The target was a DUF1508 domain-containing protein from candidate-phyla bacteria, and the sequence used may cover only one domain.

Target sequence: METNQSQHLSVEVQLMTEPCLWRWEIRDRVRGEIVDSSWTREWMAYESPEEALRAGRQRLTSLIRR

The site spanned a short helix, neighboring loops and parts of strands, and faced two helices of an 86-residue minibinder.

Starting binder: QYLSRVLPIVFKLLRRARRAAKPLEEYPAGREWIARASDRFYELLVRVTRAADRGEDTSEIIEEIRRFAEEAIREARELLRRLARQ

The binder's first helix lay against target Leu21 and the stretch from Trp39 to Glu47. Its second helix met target Met16, Glu18 and Pro19, and both helices touched target Trp39 and Trp43. All structures and binding effects here were computed, and none was tested experimentally. Each trial made a swap in the best design so far, called the baseline, and was judged against it.

In trial 1, Leu14→Phe was predicted to be helpful and entered the baseline. Both side chains reached from the first helix to target Trp39 and Trp43. Since the partners stayed the same, the gain probably came from a broad aromatic ring fitting the tryptophans more closely.

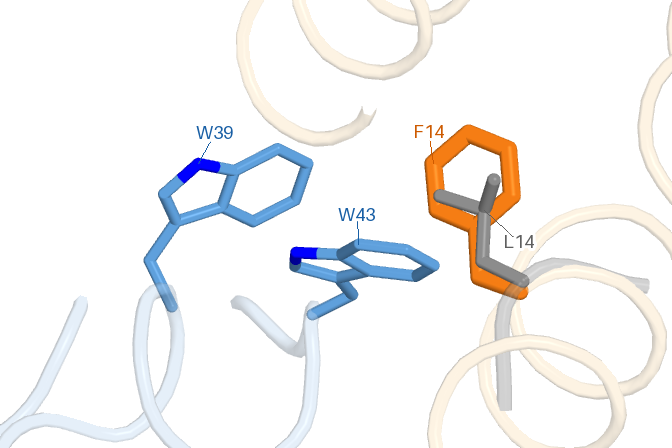
Leu14→Phe beside target Trp39 and Trp43, with the old side chain in gray, the new one in orange and target residues in blue. Throughout, dashed lines are the polar contacts of just the one model drawn; only those that persist from model to model count as bonds in the text.

Trial 2, Phe14→Ile, was predicted to be harmful, so phenylalanine stayed. Isoleucine still touched target Trp43 but no longer reached Trp39, and binder Ala17 also parted from Trp43. A shorter, branched side chain apparently could not span the tryptophans.

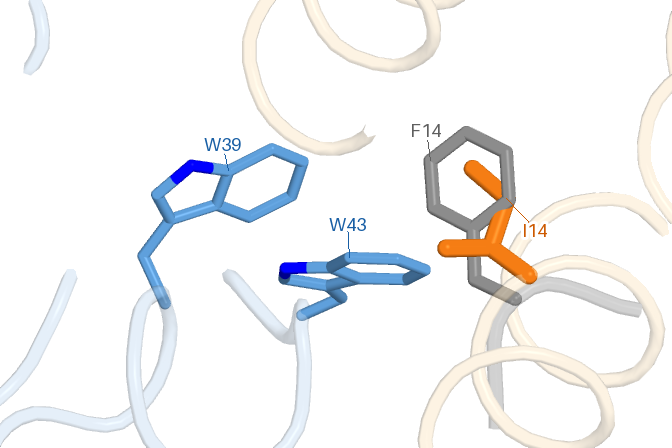
Phe14→Ile with target Trp39 and Trp43.

Arg18→Gln, in trial 3, was predicted to be severely damaging and was dropped. This first-helix arginine had hydrogen-bonded to the backbone of target Thr40 and Arg41 while lying along Arg41, Glu42 and Trp43. Glutamine kept the Arg41 bond but lost the Thr40 bond and the close fit against Arg41, suggesting that arginine's reach mattered.

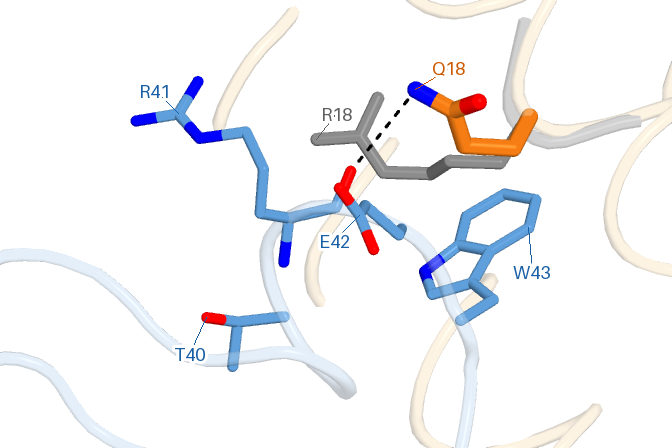
Arg18→Gln with target Thr40, Arg41, Glu42 and Trp43.

Trial 4 tested Glu26→Arg, which was predicted to be harmless but no improvement, and the baseline stood. Neither residue made steady contact with the target, which may explain why reversing this first-helix charge mattered little. Binder Ala17 lost touch with target Trp43 at no evident cost.

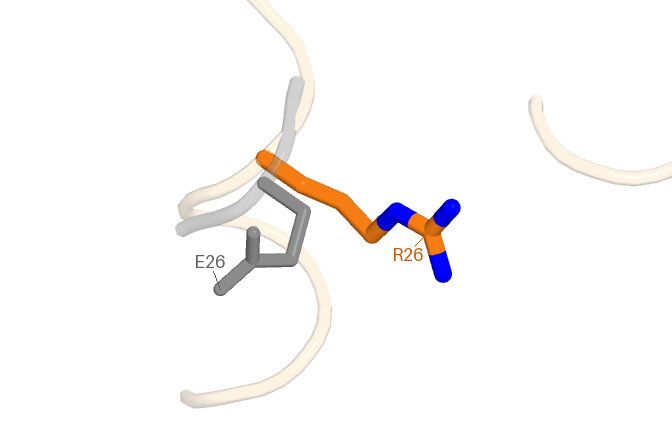
Glu26→Arg, with no target residue near enough to draw.

In trial 5, Phe11→Tyr was predicted to be very harmful and was rejected. From the first helix, phenylalanine had nestled among target Leu21, Trp43, Met44 and Ala45. Tyrosine gained a hydrogen bond to the Ala45 backbone but left Leu21 and Trp43, and binder Glu25 lost its salt bridge to target Arg41. Accommodating the hydroxyl probably drew the ring out of its hydrophobic seat.

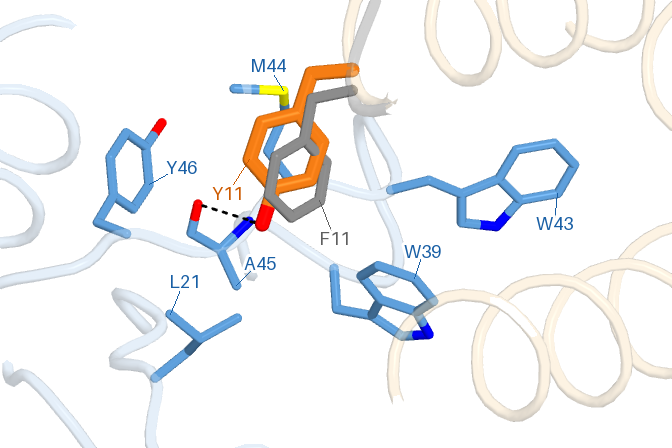
Phe11→Tyr among target residues including Leu21, Trp43, Met44 and Ala45.

The swap in trial 6, Arg18→Phe, was predicted to be highly damaging, and arginine remained. The ring still rested against target Arg41, Glu42 and Trp43 but could not hydrogen-bond to the backbone. Covering this surface was seemingly no substitute for those polar interactions.

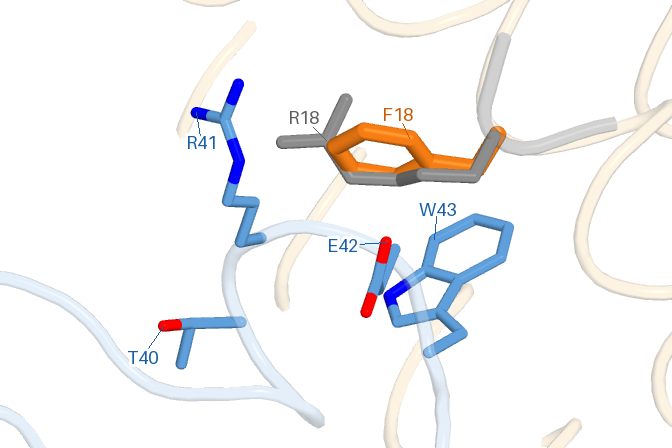
Arg18→Phe with target Thr40, Arg41, Glu42 and Trp43.

Trial 7 introduced Phe11→Arg, which was predicted to be strongly harmful and was discarded. Like tyrosine, arginine bonded to the backbone of target Ala45 and stayed against Met44 while giving up Leu21 and Trp43. Binder Glu25 again lost its salt bridge. A charged group was probably a poor match for this largely nonpolar patch.

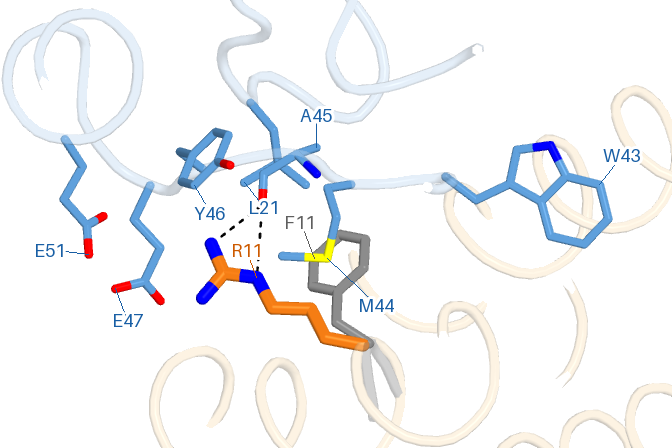
Phe11→Arg among target residues including Leu21, Trp43, Met44 and Ala45.

Lys22→Arg was predicted to be advantageous in trial 8 and was carried forward. Both first-helix residues sat near the like charge of target Arg41, but arginine also hydrogen-bonded to its backbone. Binder Arg18 gave up its own bond to that backbone, along with its proximity to the charge, and binder Glu25 lost its salt bridge. The new arrangement apparently outweighed the lost bonds.

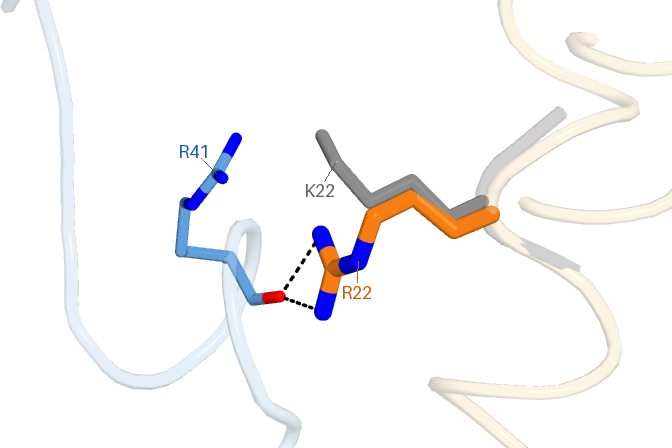
Lys22→Arg beside target Arg41.

In trial 9, Ala37→Ser was predicted to be tolerated, with no gain to change the baseline. Either small side chain sat against target Trp43 from the second helix, so there seemed to be room for a hydroxyl but no reward for it.

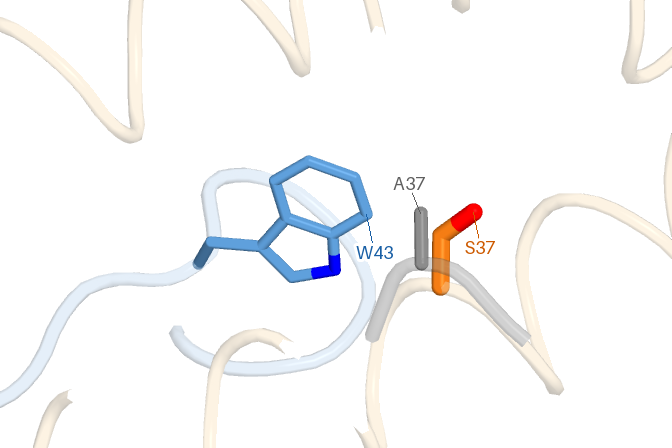
Ala37→Ser beside target Trp43.

Trial 10, Phe11→Val, was predicted to be severely damaging and was not kept. Valine touched only target Met44, losing Leu21, Trp43 and Ala45. Although hydrophobic, it was presumably too small to fill the ring's space.

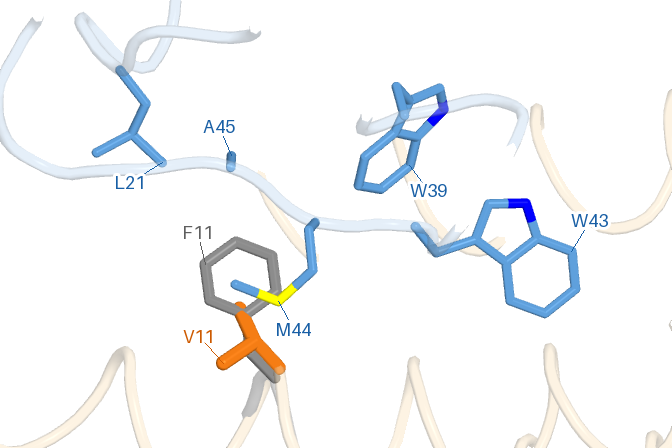
Phe11→Val with target Leu21, Trp39, Trp43, Met44 and Ala45.

Phe11→Leu followed in trial 11 and was predicted to be very harmful, leaving phenylalanine in place. Despite being longer than valine, leucine also held only target Met44. Every replacement at this position had lost target Leu21 and Trp43, pointing to a need for a flat, wholly nonpolar ring.

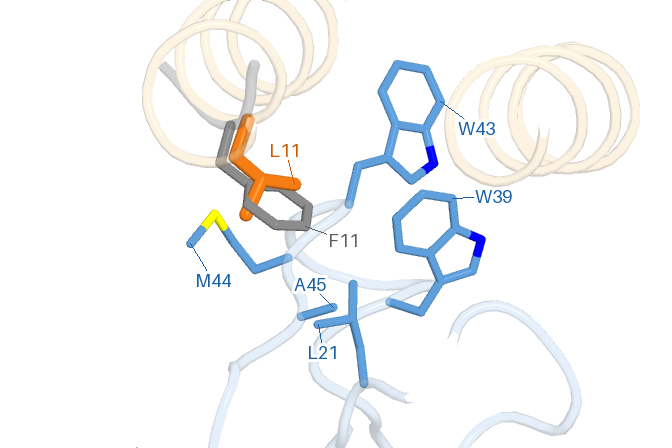
Phe11→Leu with target Leu21, Trp39, Trp43, Met44 and Ala45.

Trial 12 repeated Phe14→Ile on the baseline that now carried Arg22; it was again predicted to be harmful and set aside. Contact with target Trp39 vanished as before. This time binder Ser38 moved its hydrogen bond from target Trp43 to Trp39, which evidently did not compensate.

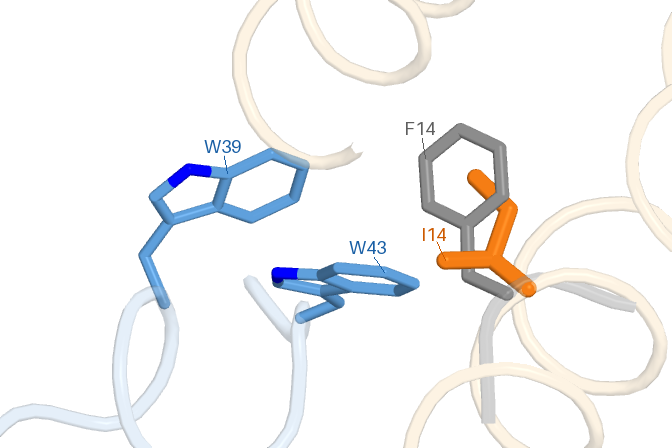
Phe14→Ile beside target Trp39 and Trp43.

In trial 13, Pro23→Arg was predicted to be damaging, and proline stayed. Neither first-helix residue touched the target steadily, so the effect was probably indirect. The hydrogen bond to the backbone of target Arg41 passed from binder Arg22 back to Arg18, and binder Glu25 regained its salt bridge. Proline may have helped shape the helix to position Arg22.

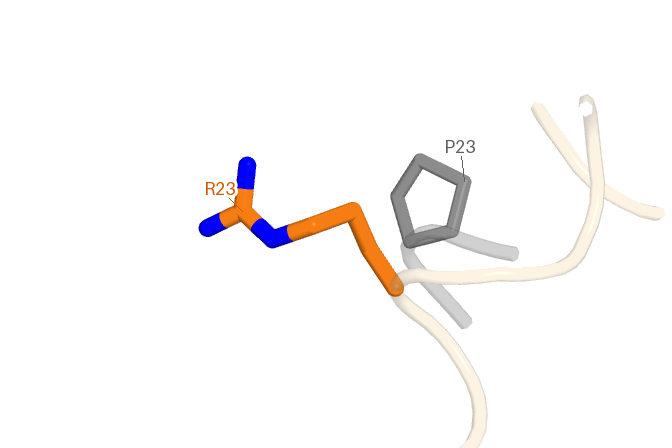
Pro23→Arg, with no target residue close enough to show.

Thr49→Val, tested in trial 14, was predicted to be harmless, though without a benefit to carry forward. These similarly shaped side chains both leaned on target Pro19 from the second helix, suggesting that threonine's hydroxyl contributed little.

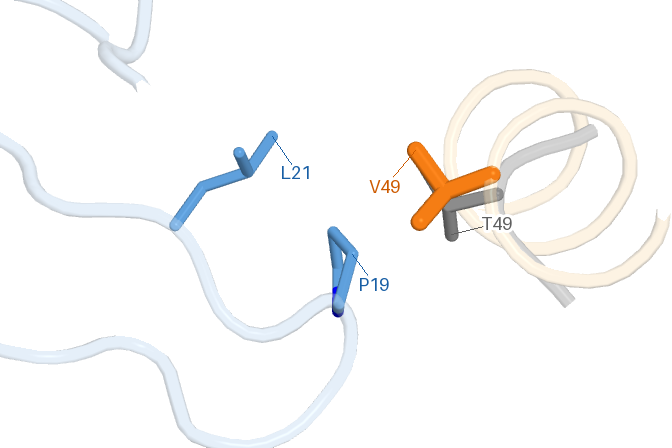
Thr49→Val near target Pro19 and Leu21.

Trial 15, Thr49→Ile, was predicted to be harmful and was dropped. Isoleucine kept target Pro19 and also reached Leu21, while binder Arg18 regained its bond to the backbone of target Arg41. These added contacts did not explain the result, though the extra bulk may have caused crowding.

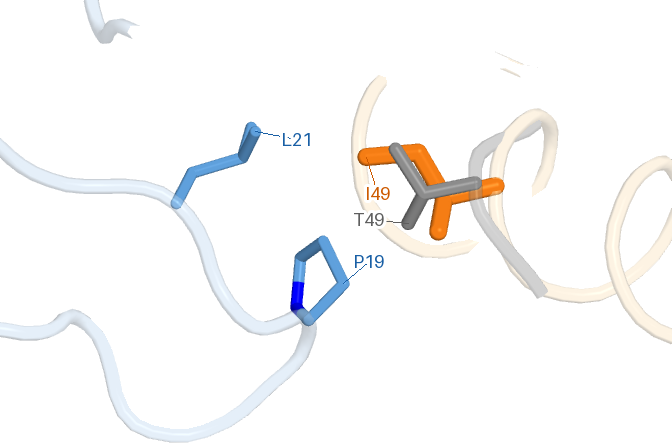
Thr49→Ile near target Pro19 and Leu21.

In trial 16, Arg50→Lys was predicted to be tolerated, making no real difference, and the baseline stood. Lysine preserved the salt bridge from the second helix to target Glu18, so either positive residue seemed to serve. Binder Arg22 also gained a salt bridge to target Glu42, without net benefit.

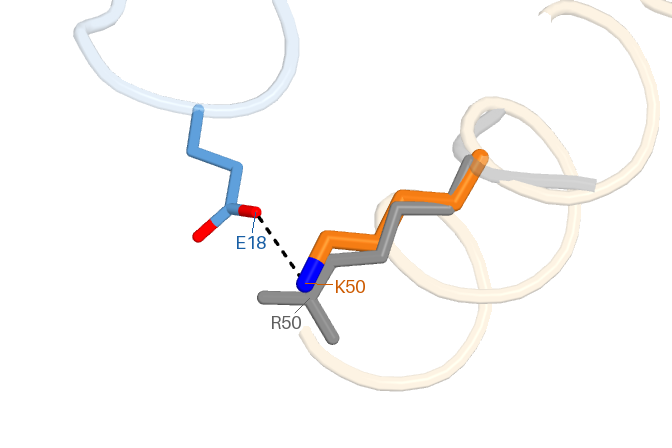
Arg50→Lys beside target Glu18.

Asp53→Arg was predicted to be helpful in trial 17 and joined the baseline. Aspartate had made no lasting target contact, whereas arginine stretched from the second helix to lie against target Cys20 and hydrogen-bond to the backbone of Pro19 and Cys20. Binder Leu3 newly touched target Glu47, and binder Val46 met Pro19. At target Glu18, binder Tyr42 shifted its hydrogen bond from backbone to side chain, and binder Arg50 lost its salt bridge. Arginine's length and hydrogen-bond donors probably secured this edge of the site.

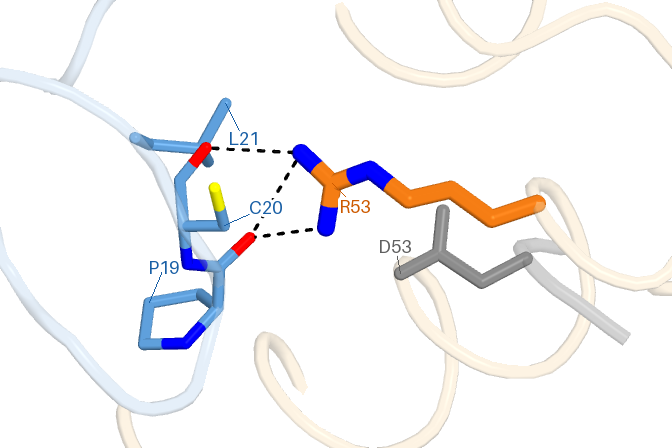
Asp53→Arg with target Pro19, Cys20 and Leu21.

Trial 18 made the swap Trp33→Phe, which was predicted to be harmless but brought no gain and was not adopted. Neither ring engaged the target consistently from this second-helix position, so the interface probably had little to lose.

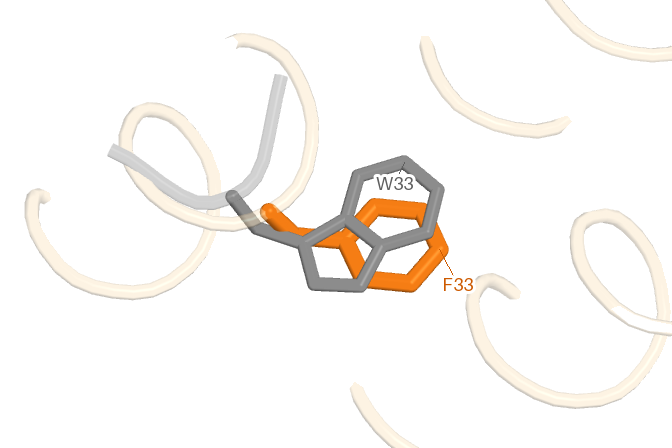
Trp33→Phe, with no target residue near enough to draw.

The best design carried Leu14→Phe + Lys22→Arg + Asp53→Arg. Together these swaps were predicted to be highly advantageous relative to the start, and the interface was modeled with confidence.

Final binder: QYLSRVLPIVFKLFRRARRAARPLEEYPAGREWIARASDRFYELLVRVTRAARRGEDTSEIIEEIRRFAEEAIREARELLRRLARQ

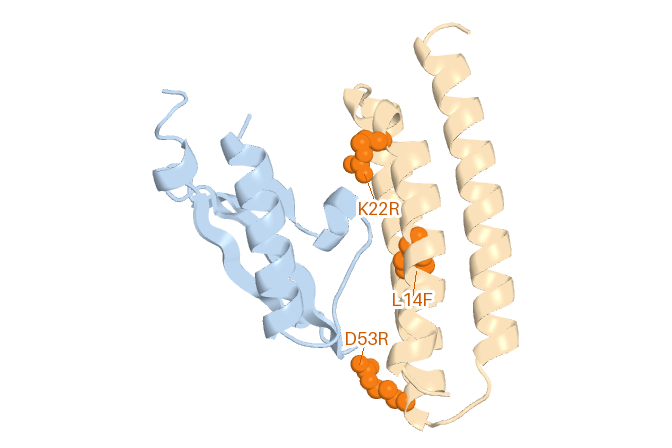
The final complex, with the target in pale blue, the binder in pale orange and the changed side chains Phe14, Arg22 and Arg53 as orange spheres.

The predictions favored an aromatic center flanked by hydrogen bonds to the target's backbone. Binder position 11 needed phenylalanine against target Leu21, Trp43, Met44 and Ala45, and position 14 did best with phenylalanine spanning target Trp39 and Trp43. Binder Leu7, Ser38, Phe41, Tyr42 and Leu45 also lined the interface but were never varied. Around this center, arginine was favored at binder positions 18, 22 and 53, where it reached the backbone of target Thr40, of Arg41, and of Pro19 and Cys20, respectively.

Binder positions 26, 33, 37 and 50 accepted the swaps tried, and position 49 accepted valine. The predictions argued against smaller or more polar residues at 11, isoleucine at 14 or 49, glutamine or phenylalanine at 18, and arginine in place of Pro23. Above all, they disfavored giving up the fit of binder Phe11 or the backbone bonding of binder Arg18.